Biochemist: The target is an archaeal metal-dependent repressor of the DtxR family: MPKFILQQVESSYLLELYRAHENQHTPTTGELAKAFAVKPASAVDVLNRLSEKKLVTKIGWGKFSLTPRGHAVALRVIHNHRILETFFHKELGLETDKACIEASRIDYAIGDEVVIRLCQRLNNPSTCIHGKEVKHPRCAQK

The starting binder is a nanobody, numbered sequentially rather than by an antibody scheme: EVQLVESGGGLVQAGGSLRLSCVASGIISSAHGMAWYRQPPGNERDWVATIYLDITKYADSVKGRFTVSRDNAKNTLYLQMNSLEPEDTATYYCWDSYDYIWGQGTLVTVSS

Computed backbone of the complex, before any changes:
Amino acid sequence: MPKFILQQVESSYLLELYRAHENQHTPTTGELAKAFAVKPASAVDVLNRLSEKKLVTKIGWGKFSLTPRGHAVALRVIHNHRILETFFHKELGLETDKACIEASRIDYAIGDEVVIRLCQRLNNPSTCIHGKEVKHPRCAQK
Amino acid sequence: EVQLVESGGGLVQAGGSLRLSCVASGIISSAHGMAWYRQPPGNERDWVATIYLDITKYADSVKGRFTVSRDNAKNTLYLQMNSLEPEDTATYYCWDSYDYIWGQGTLVTVSS
Repeated sequence: MPKFILQQVESSYLLELYRAHENQHTPTTGELAKAFAVKPASAVDVLNRLSEKKLVTKIGWGKFSLTPRGHAVALRVIHNHRILETFFHKELGLETDKACIEASRIDYAIGDEVVIRLCQRLNNPSTCIHGKEVKHPRCAQK
Repeated sequence: EVQLVESGGGLVQAGGSLRLSCVASGIISSAHGMAWYRQPPGNERDWVATIYLDITKYADSVKGRFTVSRDNAKNTLYLQMNSLEPEDTATYYCWDSYDYIWGQGTLVTVSS
């Protein structure tokens, strides 16, 4: 897989699209701008960068969806996020809000082996600290 | 599943204040956006305010009068509405970007 640098803000948009898709919703650029408290032009700029990386595709006026590659990247990052926040809360004693914020700082960049070992240490949890499903695309193999 | 329940609406005279609350049944986090919208009678739902991390944003029509805040320990989003005008009459809805869900709404009526 070609290497590219995923910025934190780009990862946040991928995850938002992923979560929206889990709820059978396709956000508009206006909704994304509201979700991230930014101007619509800023949301469009991020979505265009993700489109250049072939992680999202425009499917209508003001609407983007994940490509298959974007979905795979988002699934990886959301697993990282949900494992990290669970570890920070349960093992390090961070409050849930703080655990989520700290997970967001590193989830897009953390290496697979670290997350797999954290997941194993946590006994492959089925739900995160927010009650959301934790899918395990990589953990059960090792 | 998270559900959102708004409260605090009611009848108030112009110039008055109200504080709306939106209680989430699940854990909320600063790491995802929450917002207030309002639907005036016979009109479309309009954005009012968003909070994401430590960033707040407001519609021009409410800047300086309304303040959005949240208490994550109580799973609650607030909207402090001051200097209310008759044009603020609407059903106010809480919105959560984590699950893309809406509350049922709370009616605010501002009399002249």

Where does it sit?

Structural biologist: On a largely helical surface, taking in target residues from E16 to H25, K34 to V38, and T96 to I101, plus a loop bearing H130 and K132. All the structures and outcomes here are computed predictions, not measurements.

Biochemist: Binder T50, in CDR2, hydrogen-bonds to the backbone of target K34 and rests against K34 and A37. Does T50M improve predicted binding?

Structural biologist: No, a regression, with no reliable pose. Methionine probably suffers from being longer and lacking the hydroxyl for that bond.

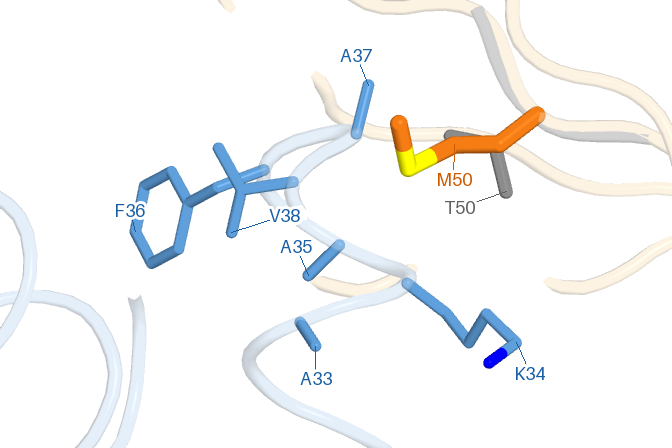
T50M overlaid on the reference pose near target K34 and A37, with the old side chain gray, the new one orange and target residues blue. Here and below, any dashes link polar atoms that lie close in one sampled model; the description keeps to bonds found in a majority of the models.

Biochemist: Binder Y52, also in CDR2, lies against target F36. Does Y52E give better predicted affinity than the reference, our best design so far?

Structural biologist: No, poorer affinity is expected. The placement becomes uncertain, but a carboxylate seems an unsuitable partner for a nonpolar ring.

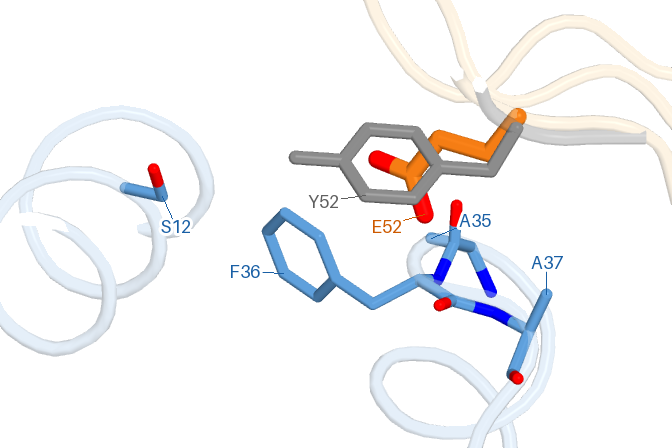
Y52E overlaid on the reference pose near target F36.

Biochemist: Consider Y52I, at that same contact with target F36. Does it raise, lower or preserve modelled binding?

Structural biologist: Lowers it, and no clear pose emerges. Hydrophobicity alone is apparently insufficient here.

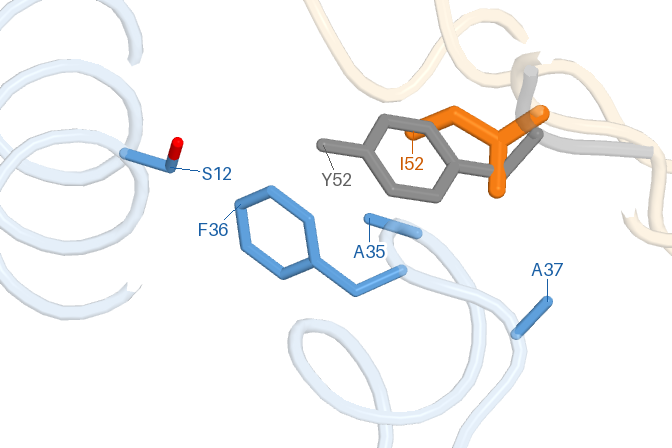
Y52I overlaid on the reference pose near target F36.

Biochemist: Binder Y98, in CDR3, touches target R19 and K132. Where does Y98F land relative to the reference?

Structural biologist: Below it in the predictions, without a dependable pose. Only a hydroxyl is removed, and it had no evident hydrogen bond to the target, so the contacts don't explain this.

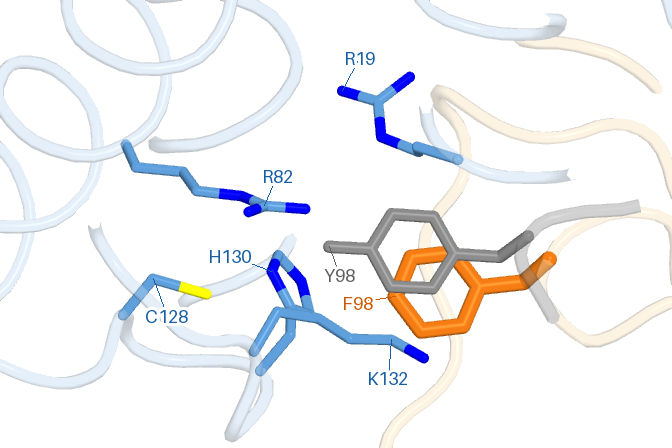
Y98F with target R19, H130 and K132.

Biochemist: Binder S29, in CDR1, hydrogen-bonds to target D97 and touches C100, while binder T50 meets target K34 and A37. Is S29R/T50L a predicted improvement?

Structural biologist: No, a regression, and the binder's position is unresolved. Both edits swap a small hydroxyl-bearing residue for a bulkier one, so either could be responsible.

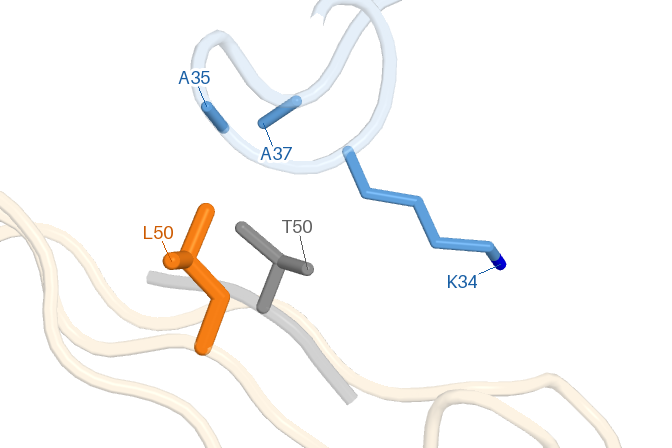
T50L with target K34, A35 and A37.

Biochemist: I27T/T50E changes that same threonine along with binder I27, which sits against target T96 and H130. Is better affinity expected?

Structural biologist: No, poorer, with no trustworthy pose. Threonine may shrink a nonpolar contact, and glutamate cannot ordinarily donate a hydrogen bond to the target backbone. Their effects can't be separated.

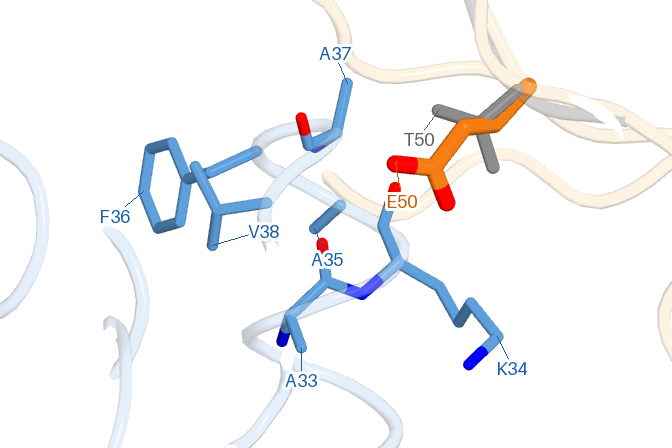
T50E overlaid on the reference pose near target K34 and A37.

Biochemist: Consider S29A/Y52F, altering the serine bonded to target D97 and the tyrosine against target F36. What happens to predicted binding?

Structural biologist: It falls, leaving the arrangement in doubt. Each edit removes a hydroxyl. Losing the bond to D97 is a plausible cause, though the tyrosine's hydroxyl might matter too.

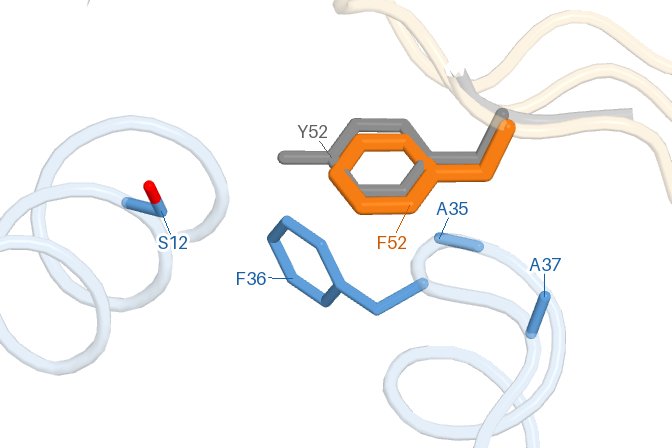
Y52F with target S12 and F36.

Biochemist: Binder H32, in CDR1, has no consistent contact with the target. Where does H32Y land?

Structural biologist: Far above the reference in predicted binding, so it becomes the new reference. Y32 lies against target R19 and C100 and hydrogen-bonds to H81. The longer aromatic side chain probably fills space that histidine left open.

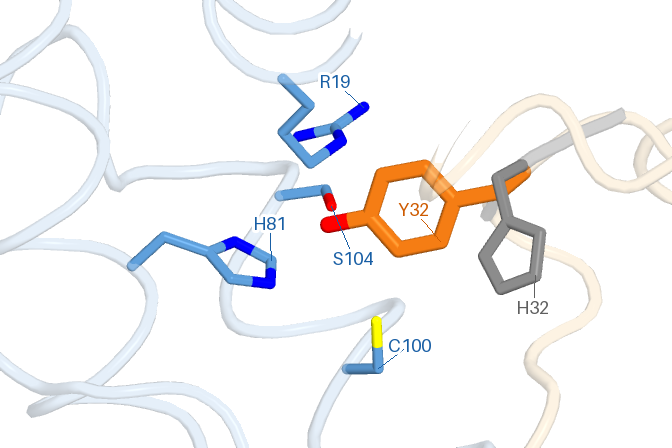
H32Y with target R19, H81 and C100.

Biochemist: Binder S30 hydrogen-bonds to target D97 through both backbone and side chain. With Y32 carried forward, does S30H improve modelled binding?

Structural biologist: No, a large regression, with no convincing pose. The ring may be too bulky for such a close approach to the aspartate.

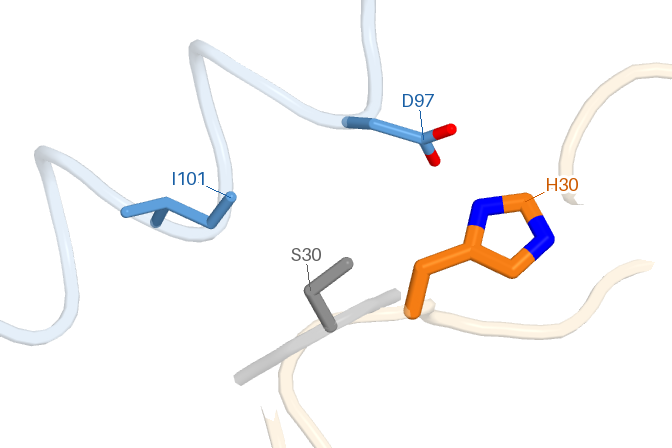
S30H with target D97 and I101.

Biochemist: Binder D99, in CDR3, forms a salt bridge with target K132, and its backbone bonds to target N23. Does D99G give better predicted affinity?

Structural biologist: No, poorer. Glycine only grazes N23, and both interactions are gone. Removing the side chain offers nothing in exchange and may also loosen the loop.

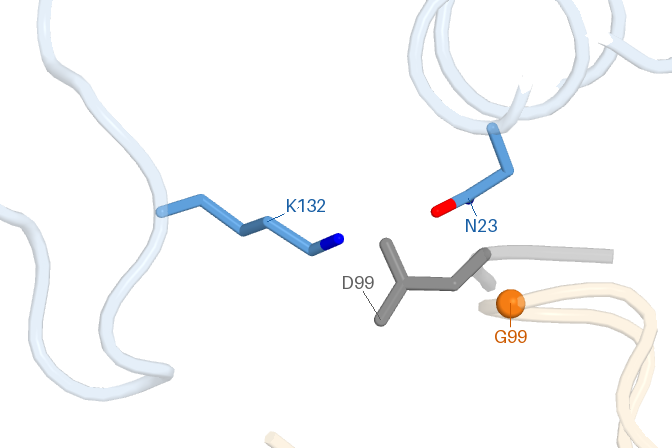
D99G with target N23 and K132.

Biochemist: Consider S30P, at the serine bonded to target D97. Does it raise, lower or preserve computed binding?

Structural biologist: Lowers it sharply, and the binder can't be placed reliably. Proline has neither a backbone NH nor a hydroxyl, so it presumably forfeits both ways of holding D97.

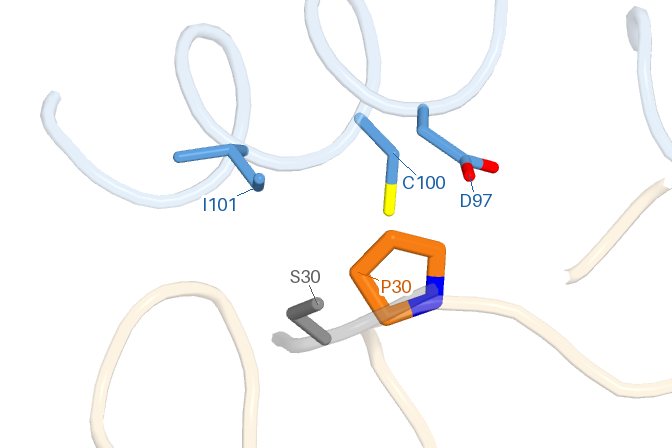
S30P with target D97, C100 and I101.

Biochemist: Binder I55, in CDR2, touches target A37, and binder D99 engages target N23 and K132. Where does I55R/D99Y land?

Structural biologist: Far above the reference, by prediction, and both edits join Y32 in the new one. R55 hydrogen-bonds to the backbone of target F36, while Y99 gives up aspartate's interactions to rest on target H130.

The surroundings shift too. Binder K57 reaches target V38, and binder S97 leaves target A35. Target R19 loses binder Y32 and Y98 but gains Y100 and a bond to the S97 backbone. Arginine's reach and tyrosine's broad ring could each help, but neither is tested alone.

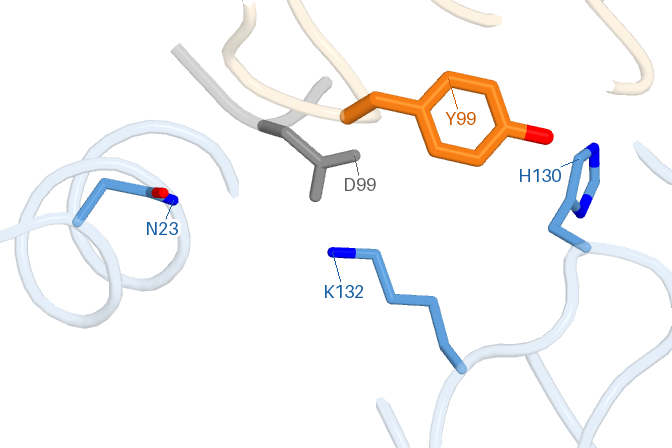
D99Y with target N23, H130 and K132.

Biochemist: Binder R55 now holds the target F36 backbone, and binder Y98 lies against target H130 and K132. Is R55E/Y98H a predicted improvement?

Structural biologist: No, a large regression with no settled pose. Glutamate lacks arginine's hydrogen-bond donors and histidine offers a smaller, more polar ring, so either might contribute.

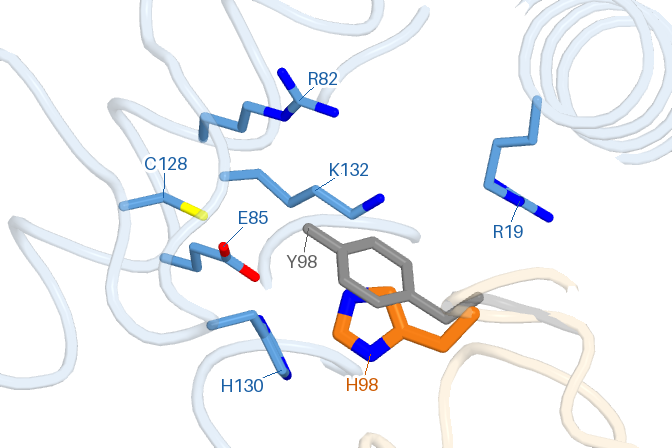
Y98H overlaid on the reference pose near target H130 and K132.

Biochemist: Y52G/R55K changes both the ring touching target F36 and the arginine bonded to its backbone. Is better affinity expected?

Structural biologist: No, far poorer. G52 makes no lasting contact, and K55 only brushes target F36 and V38. Binder T50 stops packing against target K34, although binder Y32 regains target R19. The hold on this stretch seems to loosen despite the retained positive charge, but neither edit can be singled out.

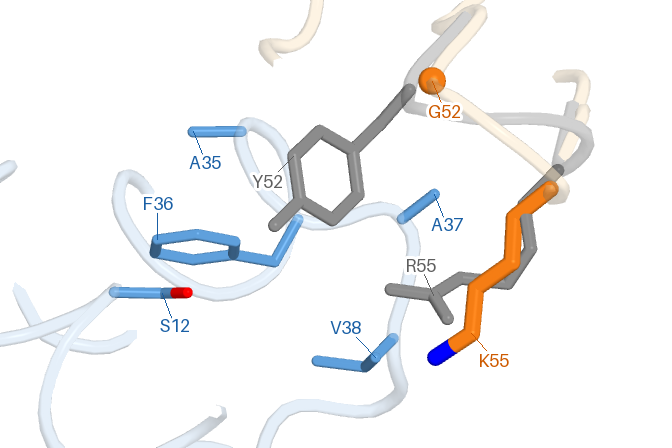
Y52G/R55K with target F36, A37 and V38.

Biochemist: Consider Y98F on the current reference, where the tyrosine touches target H130 and K132. What does it do to predicted binding?

Structural biologist: Preserves it, and the reference stays unchanged. F98 keeps both contacts, though binder S97 loses its bond to target E16 and binder Y99 leaves target H130. The ring appears sufficient here. Since this edit hurt the starting design, its effect seems to depend on the surrounding residues.

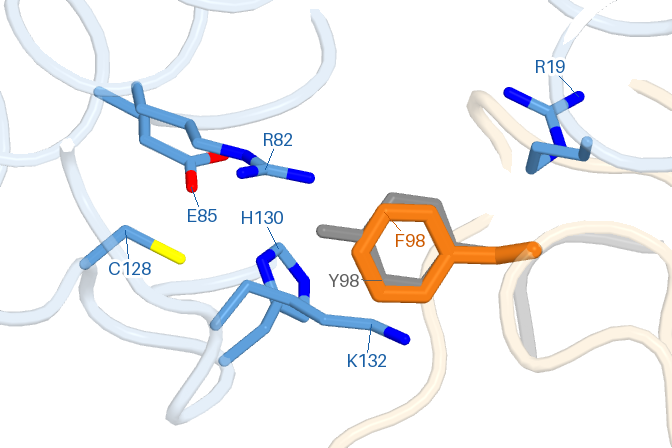
Y98F with target R82, H130 and K132.

Biochemist: Binder S29 bonds to target D97 and touches C100. Where does S29T land?

Structural biologist: On par in the predictions, so the reference keeps serine. T29 makes the same contacts, probably because it remains small and retains a hydroxyl. Binder Y32 regains target R19 and loses its bond to target H81, suggesting that this bond is not the whole of its benefit.

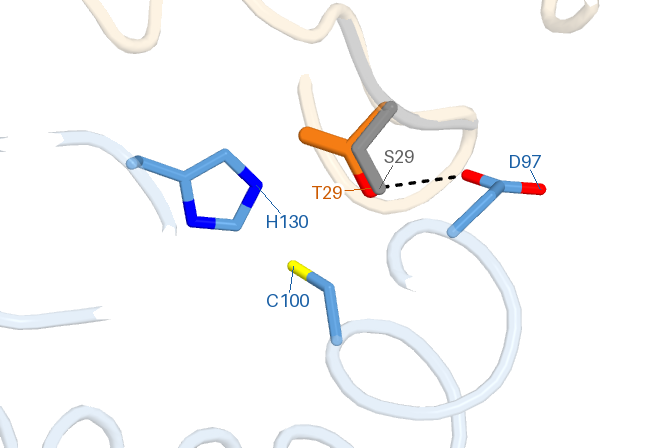
S29T with target D97 and C100.

Biochemist: Binder T50 meets target K34 and A37, and binder Y52 meets target F36. Does T50D/Y52N improve modelled binding?

Structural biologist: No, a large regression, without a credible pose. Putting a negative charge beside the target backbone and removing an aromatic contact could both be costly.

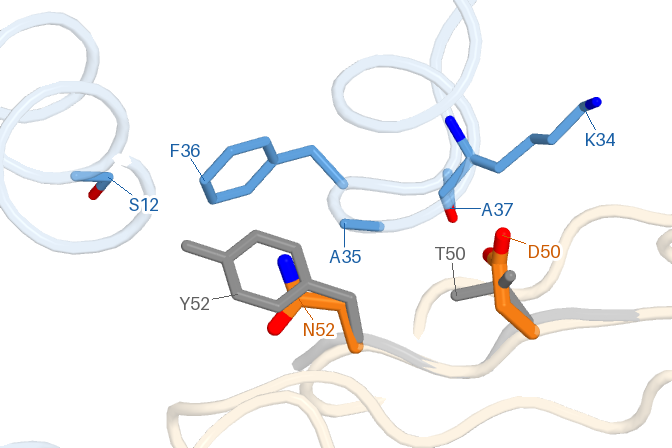
T50D/Y52N overlaid on the reference pose near target K34, F36 and A37.

Biochemist: Which candidate is best overall?

Structural biologist: The one carrying H32Y/I55R/D99Y, with a confidently modelled interface and far better predicted binding than the start: EVQLVESGGGLVQAGGSLRLSCVASGIISSAYGMAWYRQPPGNERDWVATIYLDRTKYADSVKGRFTVSRDNAKNTLYLQMNSLEPEDTATYYCWDSYYYIWGQGTLVTVSS

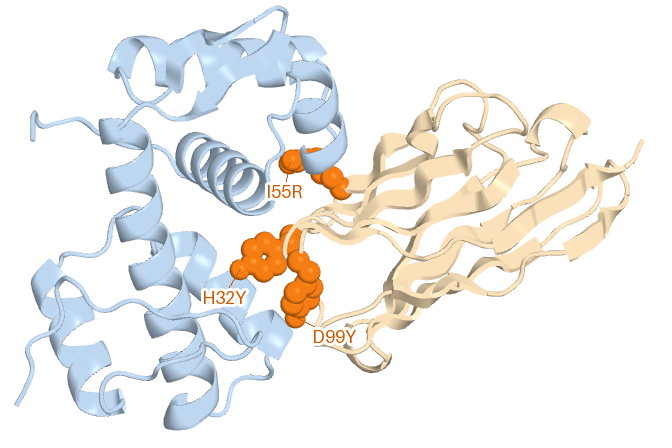
The final complex, with the target pale blue, the binder pale orange and the H32Y/I55R/D99Y side chains as orange spheres.

Biochemist: So what does this target want from a binder?

Structural biologist: In CDR1, the predictions favor small hydrogen-bonding residues facing target D97: serine or threonine at binder position 29, and serine at 30. Tyrosine at 32, reaching toward target H81, is the clearest individual gain.

Along target K34 to V38, they favor binder T50 and R55 bonding to the backbone, with binder Y52 against target F36. In CDR3, they favor aromatic rings by the target's H130 loop: tyrosine at binder position 98, or phenylalanine in the final background, and tyrosine at 99. The gain from R55 and Y99 is established only for the pair.

They disfavor histidine or proline at binder position 30, glycine at 99, methionine at 50, and glutamate or isoleucine at 52. Every candidate replacing T50 or Y52 fares worse, though often with another edit alongside, so both are best kept.